Student: The target is the archaeal small ribosomal subunit protein eS6.

Target sequence: MPEFKLVISNPENGETYQKEISGNEGNELIGKKIGENIQGETLGLTGYQLTITGGSDSDGIPMRKDIQGPARKKVLVSGGQGFNPTRDGERKRKTVRGSQVSEEITQINMKVSQKGDKDLQELLTPETEAE

Starting minibinder sequence: MSKKDLMRVKERAERKAKRHVRRNGLSDRKQRDLIEILFVWAEDYFDGGNARLQIILGLDQTIRKYR

A model of the two together, with the target as the first chain:
């Protein structure tokens, strides 16, 4: 079963919130890509619209919008001159993660694209012993 | 997120990587490789529009798993 840590940024107030999801809620995110809107109702954030901005897999490898699919891919980095001056003209392969969410993703980065009526803090706080 | 904030995130990651390498007895080569990839990935996160905490959390996961 997928387990995701959602890290949700609200650009209006600059605050960032975390929410862990799994099971059916997590399944709804499988297959989504960077740039897609997510209805907050599927995540318990009624009234909100969220946009996926990125994410990372279990090793912290970042997702990139320009990489199709869910898999890791090695890409050539040509900007190594000042970064690696002793190997002129040599390209390095660096690992990145595709733009599509899969079960291998552990963190999904989002931003609020439409604010609901309630504050995110209220929606993210459990009703019993939550802080 | 500003370029100054990105530099601070990179500096934090470098300090944590050095501590992690020391605690785990890893080689100087592994330290260099870890720091290099952390800087590359910090830039990737930044270029993707991720917020400061989103980047920090991703890099911390990388550091914890590195051997």
């Amino acid at each position: 079963m997928p387990e995701f840590k959602l890290v949700i940024s609200n650009p209006e107030n600059g605050e960032t919130y975390q929410k862990e999801i799994s099971g059916n809620e997590g399944n709804e995110l499988i297959g989504k890509k960077i740039g897609e809107n997510i209805q907050g109702e599927t995540l318990g954030l009624t009234g909100y619209q969220l946009t996926i901005t990125g994410g990372s897999d279990s090793d912290g490898i970042p997702m990139r919008k320009d990489i199709q699919g869910p898999a890791r891919k090695k890409v050539l980095v040509s900007g190594g001159q000042g970064f690696n001056p002793t190997r002129d003209g040599e390209r390095k392969r660096k690992t990145v993660r595709g733009s599509q969410v899969s079960e291998e993703i552990t963190q999904i980065n989002m931003k609020v694209s439409q604010k609901g009526d309630k504050d995110l803090q209220e929606l993210l706080t459990p009703e019993t012993e939550a802080e | 997120m500003s370029k100054k904030d990105l530099m601070r995130v990179k500096e934090r990651a470098e300090r944590k990587a050095k501590r992690h390498v020391r605690r785990n007895g890893l080689s100087d080569r592994k330290q260099r490789d870890l720091i290099e990839i952390l800087f590359v990935w910090a830039e990737d996160y930044f270029d993707g529009g991720n917020a400061r905490l989103q980047i920090i959390l991703g890099l911390d996961q990388t550091i914890r798993k590195y051997r």

All structures and binding outcomes here are computed, not measured.

The first trial changes the binder's Gly48 to Gln. This glycine in helix 2 only grazes the target's Thr53. Is the variant an upgrade or a downgrade for binding?

Tutor: A large predicted upgrade, and it becomes the parent sequence, the design on which further edits are made. Gln48 hydrogen-bonds to the backbone of the target's Met63 and Lys65 and rests against Arg64. Its amide probably reaches polar groups that glycine, with no side chain, leaves unused.

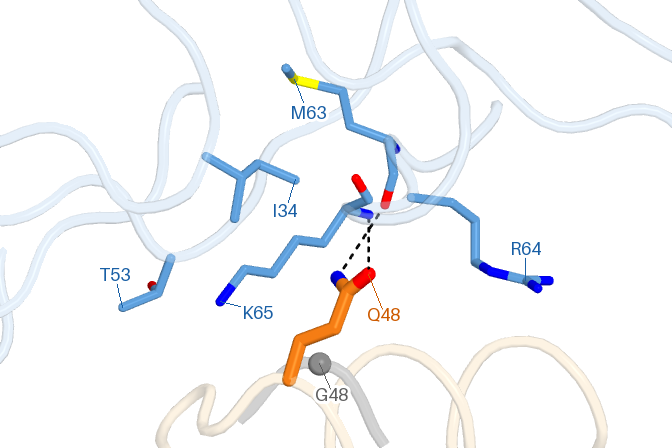
Gly48 to Gln, with the old residue in gray, the new one in orange, and target residues including Met63, Arg64 and Lys65 in blue. Throughout, dashed lines are the polar contacts of just the one model drawn; some don't hold up in repeat predictions, and the text doesn't count them.

Student: The binder's Glu43, in helix 2, has no lasting contact with the target. If we change Glu43 to Asp, does the binder hold on any differently?

Tutor: Not really; the predicted hold is about the same, so Glu43 stays. The shorter acid just brushes the target's Gln81, and seemingly neither side chain contributes much.

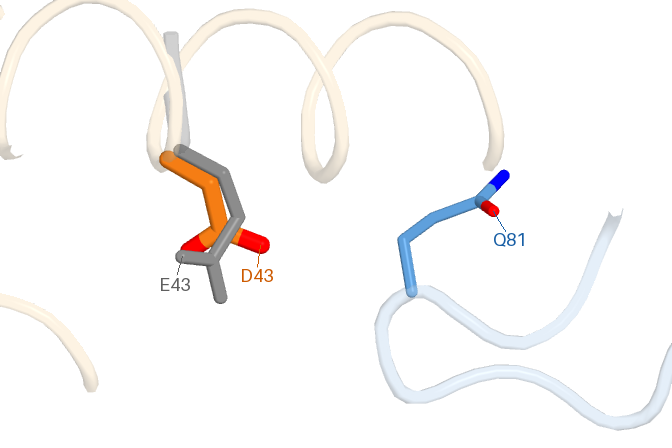
Glu43 to Asp, shown with the target's Gln81.

Student: In helix 3, the binder's Leu57 lies against the target's Val7 and Gln18. Does Leu57 to Trp improve complementarity at the interface?

Tutor: No, modelled binding is essentially unchanged, and the parent sequence keeps leucine. Tryptophan covers the same strand residues, which suggests that this surface has room for a larger hydrophobic group but offers nothing extra for it.

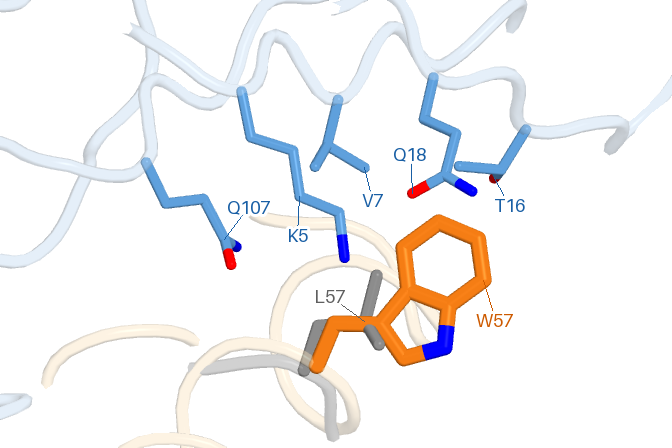
Leu57 to Trp, with target residues including Val7, Thr16 and Gln18.

Student: The binder's Thr62, also in helix 3, hydrogen-bonds to the backbone of the target's Gly60. Evaluate the effect of Thr62 to Ala on affinity.

Tutor: Predicted affinity increases, and Ala62 joins the parent sequence. Alanine gives up the hydrogen bond and simply sits against Gly60. Elsewhere, the binder's Glu36 gains a salt bridge to the target's Lys94, and its Trp41 a hydrogen bond to the target's Thr95 backbone, while its Gln61 loses a bond to the target's Ser56. A smaller side chain may let the helices settle more comfortably.

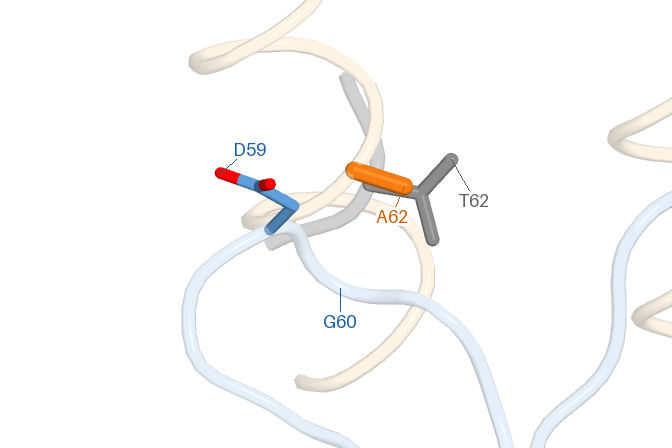
Thr62 to Ala, beside the target's Asp59 and Gly60.

Student: Asn50, in the loop between binder helices 2 and 3, leans on the target's Thr53 and hydrogen-bonds to its backbone and side chain, as well as to Asn109. Give a verdict on Asn50 to Leu: tighter, looser, or the same?

Tutor: Much looser in the prediction, so Asn50 remains. Leucine touches Thr53 and Asn109, but its side chain cannot hydrogen-bond, which likely leaves these polar groups unsatisfied. The binder's Trp41, Gln48 and Gln54 also lose hydrogen bonds to the target's Thr95, Lys65 and Gln107, respectively.

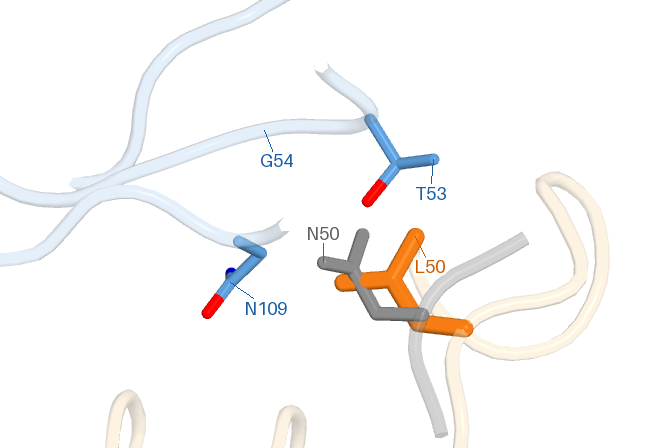
Asn50 to Leu, with the target's Thr53, Gly54 and Asn109.

Student: Tyr45, in binder helix 2, rests on the target's Pro62. Is Tyr45 to Asn an upgrade or a downgrade?

Tutor: A steep downgrade in computed binding, and the edit is dropped. Asparagine makes only glancing contact with the target's Pro62 and Asn109. Aromatic rings stack well against proline, and a short polar side chain presumably cannot replace that broad surface.

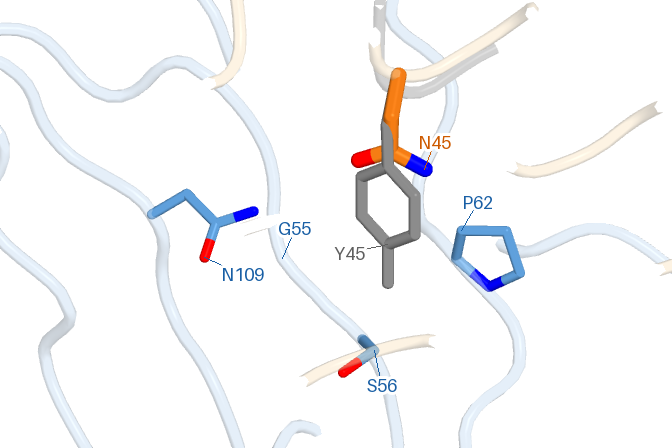
Tyr45 to Asn, with target residues including Pro62 and Asn109.

Student: The binder's Gln48 bonds to the target backbone at Met63 and Lys65 and lies along Arg64. If we change Gln48 to Asn, does the hold differ?

Tutor: Yes, the binder is predicted to lose much of its hold, so glutamine stays. The variant cannot be placed reliably on the target, leaving its contacts unknown. Asparagine has the same amide on a chain one carbon shorter, so insufficient reach is a plausible cause.

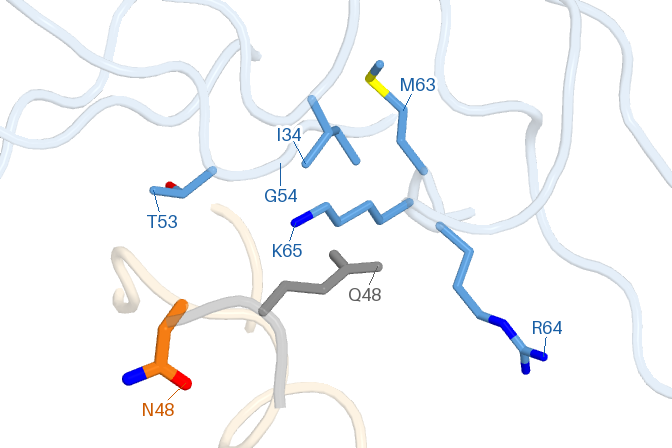
Gln48 to Asn, laid onto the parent sequence's pose, with target residues including Met63, Arg64 and Lys65.

Student: Starting from those same glutamine contacts, does Gln48 to Glu improve complementarity?

Tutor: No, predicted binding worsens sharply, and the parent sequence stands. Again there is no trustworthy bound structure to inspect. Glutamate matches glutamine's length, but it is charged and its side chain cannot donate hydrogen bonds to backbone carbonyls. Taken with asparagine, this suggests that the site needs both reach and a donor.

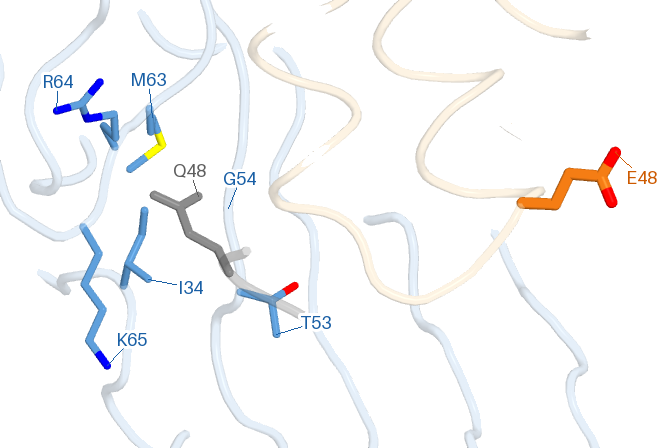
Gln48 to Glu, overlaid on the parent sequence's pose, with target residues including Thr53, Met63 and Lys65.

Student: Leu53, in binder helix 3, contacts the target's Thr16. How does Leu53 to Val affect affinity?

Tutor: There is no discernible effect on predicted affinity, and leucine is retained. Valine still meets Thr16, so a smaller hydrophobic side chain appears to be enough for this patch of strand.

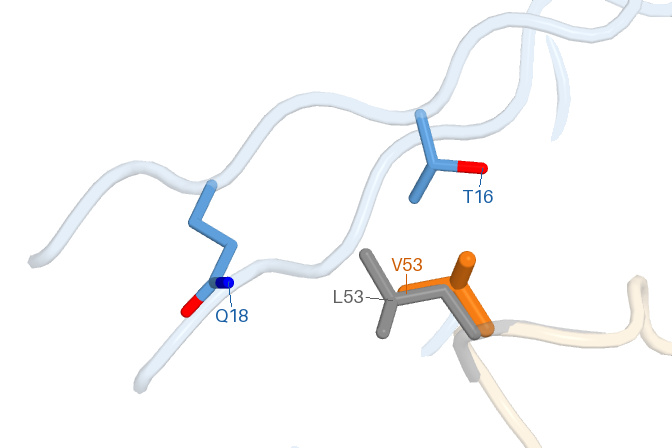
Leu53 to Val, with the target's Thr16 and Gln18.

Student: Its neighbor Gln54 hydrogen-bonds to the target backbone at Val7 and Met110, nestles against Val7 and Asn109, and bonds through its own backbone to the target's Gln107. What is the verdict on Gln54 to Met: tighter, looser, or the same?

Tutor: Far looser, as modelled, and the edit is set aside. No dependable pose emerges, so any explanation is tentative. Methionine is similar in size but lacks the amide, which probably anchors helix 3 to the backbone of the target's strands.

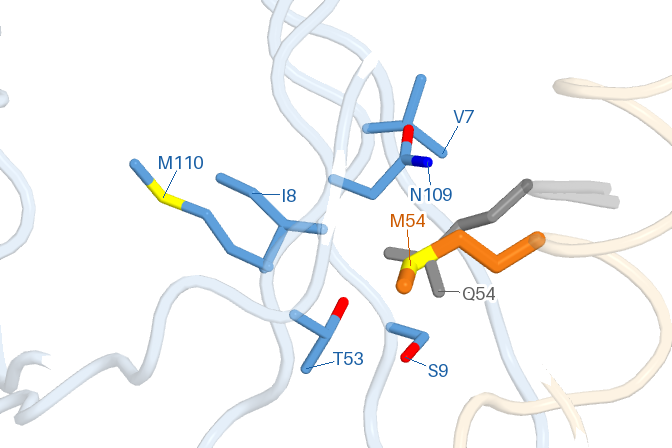
Gln54 to Met, with target residues including Val7, Asn109 and Met110.

Student: Asp44, in binder helix 2, presses against the target's Arg64 and forms a salt bridge with it. Is Asp44 to Ile an upgrade or a downgrade?

Tutor: A predicted upgrade, and Ile44 is carried into the parent sequence. The salt bridge goes, but isoleucine still lies against Arg64. Arginine has a hydrocarbon stretch beneath its charged tip, and covering that may be worth more than an ion pair that must compete with water.

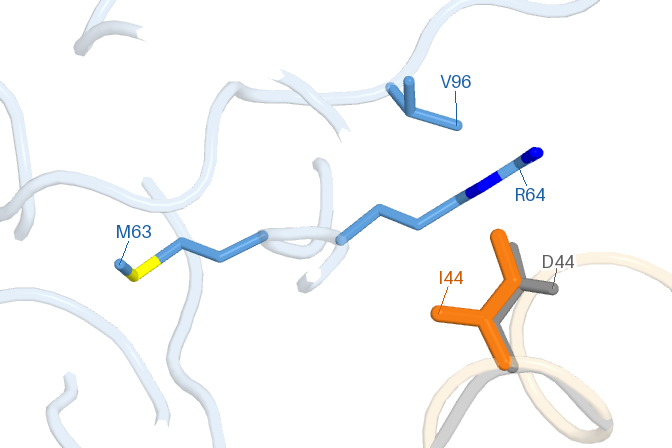
Asp44 to Ile, with the target's Met63, Arg64 and Val96.

Student: The binder's Ala62 sits against the target's Gly60. Does Ala62 to Glu make the surfaces more complementary?

Tutor: No, computed binding becomes much worse, so alanine stays. Glutamate only skims the target's Asp59 and Gly60. The binder's Trp41 loses its bond to the target's Thr95, and its Glu36 no longer packs against the target's Lys94. New contacts, from the binder's Trp41 to the target's Gly60 and from its Gln61 to the target's Ser56 and Asp57, do not compensate. Extra bulk and repulsion from Asp59 may both disturb the fit.

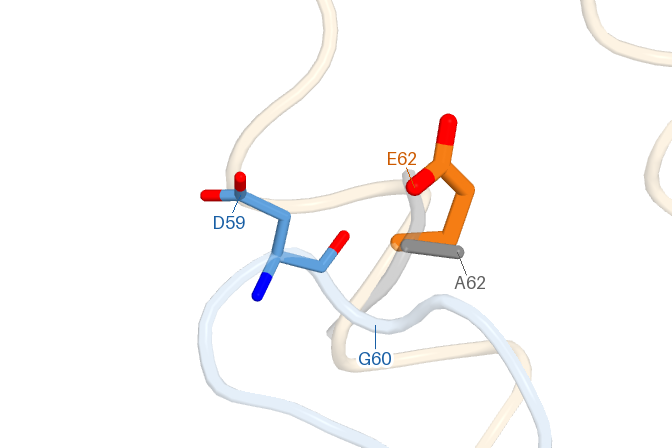
Ala62 to Glu, beside the target's Asp59 and Gly60.

Student: Back in the binder's loop, Asn50 both touches and hydrogen-bonds to the target's Thr53 and Asn109. Evaluate the effect of Asn50 to Tyr on affinity.

Tutor: Expected affinity decreases greatly, and the edit is not kept. Tyrosine bonds to the target backbone at Thr53 and Gly55 and contacts Thr53, Gly54 and Asn109, but the bonds to the Thr53 and Asn109 side chains disappear. The binder's Gln48 also stops packing against the target's Lys65, while its Gln61 gains a bond to the target's Asp57 backbone. The ring may be too large for a compact polar site.

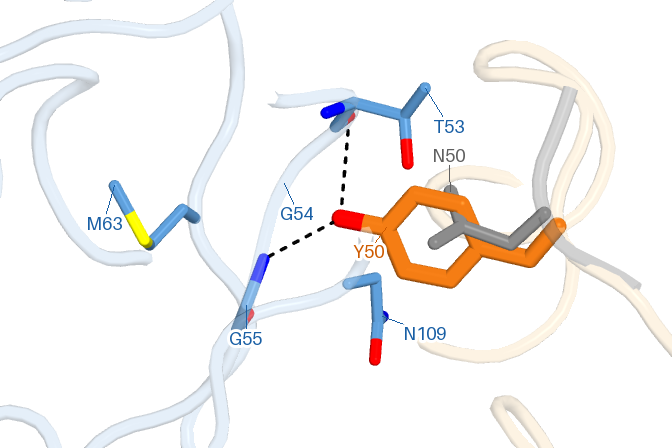
Asn50 to Tyr, with target residues including Thr53, Gly55 and Asn109.

Student: With the same asparagine bonded to the target's Thr53 and Asn109, is binding tighter, looser, or the same for Asn50 to Asp?

Tutor: About the same, by prediction, so the parent sequence keeps Asn50. Aspartate lacks the bond to the Thr53 backbone but preserves those to the Thr53 and Asn109 side chains, and still touches Asn109. Leucine and tyrosine both lose those side-chain bonds, so a small polar partner seems to be what matters.

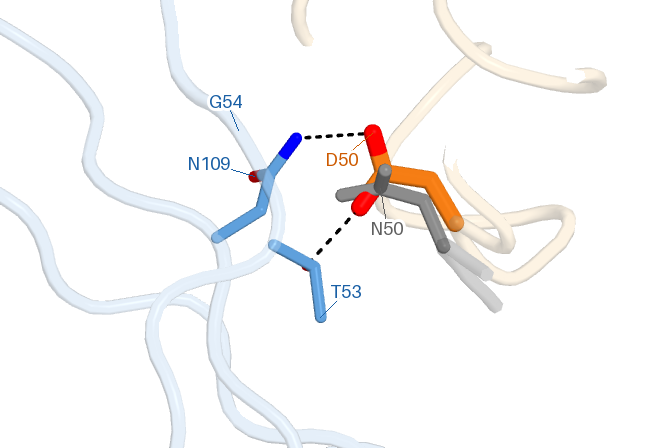
Asn50 to Asp, with the target's Thr53, Gly54 and Asn109.

Student: Lys10, in binder helix 1, scarcely reaches the target's Gln81. Is Lys10 to His an upgrade or a downgrade?

Tutor: Neither; it is a sideways move in predicted binding, and lysine stays. Histidine makes no persistent contact with the target, and the original touch was probably too faint to matter.

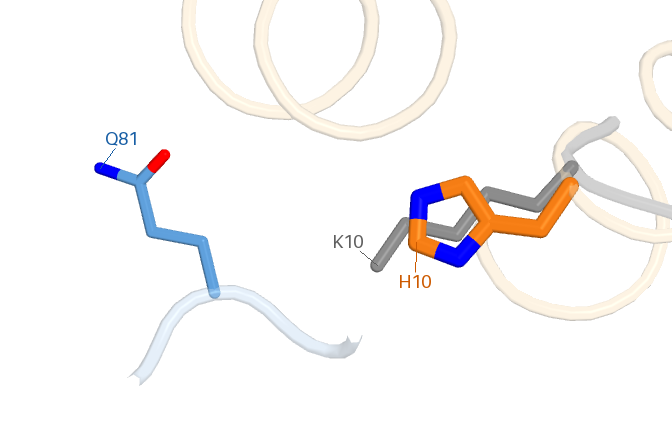
Lys10 to His, shown with the target's Gln81.

Student: Arg29, in binder helix 2, has no stable partner on the target. If we swap in the Arg29 to Phe variant, does it hold on any differently?

Tutor: Not really; the modelled hold is much as before, and the edit is left out. Phenylalanine finds no partner either, so even this large change in chemistry apparently falls outside the working interface.

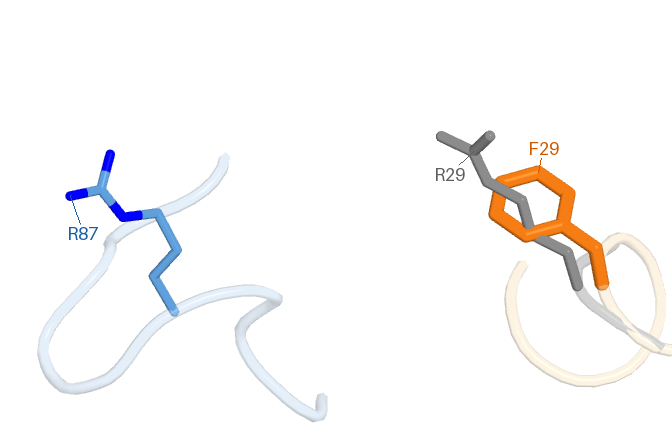
Arg29 to Phe, shown with the target's Arg87.

Student: Trp41, in binder helix 2, lies across the target's Ile61 and Pro62 and hydrogen-bonds to the Thr95 backbone. Does Trp41 to Lys improve complementarity?

Tutor: No, binding is predicted to worsen severely, so tryptophan remains. Lysine touches Pro62 and bonds to the target's Ser56 and Gly60 backbone. Around it, the binder's Tyr45 shifts from the target's Pro62 to Gly55, and the binder's Ile44 picks up Pro62. Its Ile37 and Asn50 lose their packing against the target's Lys94 and Asn109, respectively. The broad indole ring likely fills a hydrophobic space and keeps its neighbors seated, which a slender, charged chain cannot do.

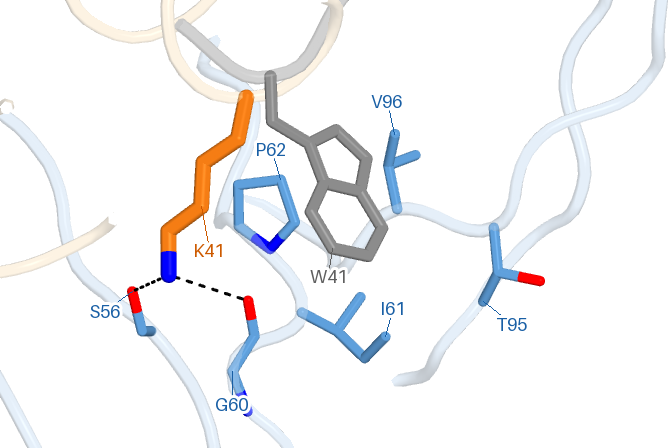
Trp41 to Lys, with target residues including Ile61, Pro62 and Thr95.

Student: Glu36, in binder helix 2, forms salt bridges with the target's Lys92 and Lys94 and rests against the latter. What does Glu36 to Asp do to affinity?

Tutor: It has no discernible effect on computed affinity, and glutamate stays. Aspartate loses the salt bridges and only brushes the target's Arg87 and Lys94. The contacts alone do not explain why this costs so little; perhaps water competes well for these charges.

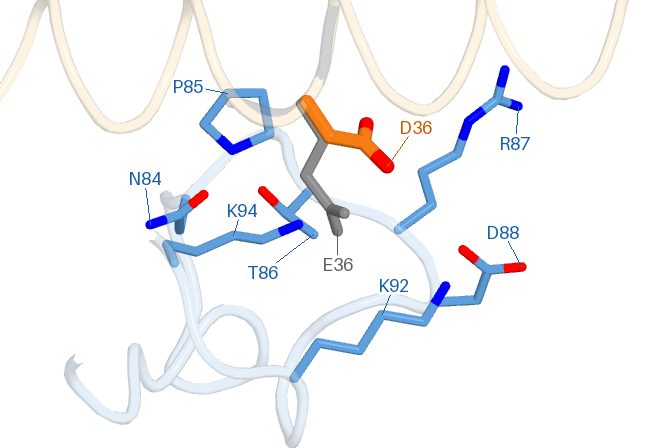
Glu36 to Asp, with target residues including Arg87, Lys92 and Lys94.

Student: Which design comes out best overall?

Tutor: The one combining Gly48 to Gln, Thr62 to Ala and Asp44 to Ile. It is predicted to bind far better than the starting design, and its interface is modelled with confidence.

Its sequence is: MSKKDLMRVKERAERKAKRHVRRNGLSDRKQRDLIEILFVWAEIYFDQGNARLQIILGLDQAIRKYR

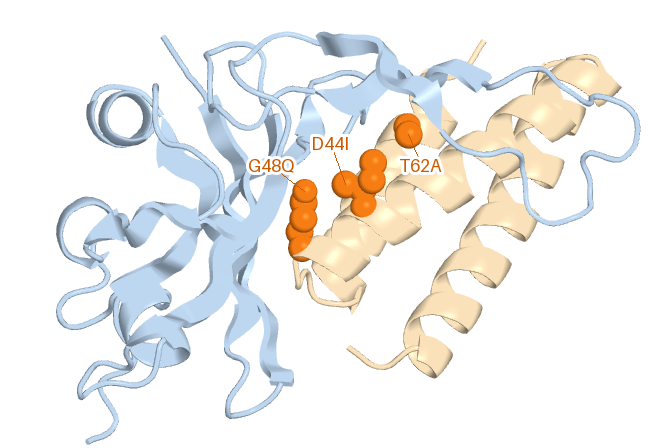
The whole final complex, with the target in pale blue, the binder in pale orange, and the side chains that differ from the start as orange spheres.

Student: So what does this target want from a binder?

Tutor: The predictions favor an aromatic center with closely fitted polar anchors, carried on binder helices 2 and 3 and the loop between them. The binder's Trp41 and Tyr45 cover the target loop around Pro62. Glutamine at binder positions 48 and 54 reaches the target's backbone, around Met63 and Lys65 for the first and at Val7 and Met110 for the second. Binder position 50 suits a small hydrogen-bonding residue, Asn or Asp, facing the target's Thr53 and Asn109. Isoleucine is preferred to aspartate at 44, against the target's Arg64, and a small alanine at 62, against its Gly60.

Binder positions 10, 29, 36, 43, 53 and 57 tolerate the edits tried, without predicted gain. The predictions argue against trading the central aromatics for polar or charged side chains, shortening Gln48, removing either anchoring glutamine's amide, putting a greasy or bulky residue at 50, or placing a long acidic one at 62.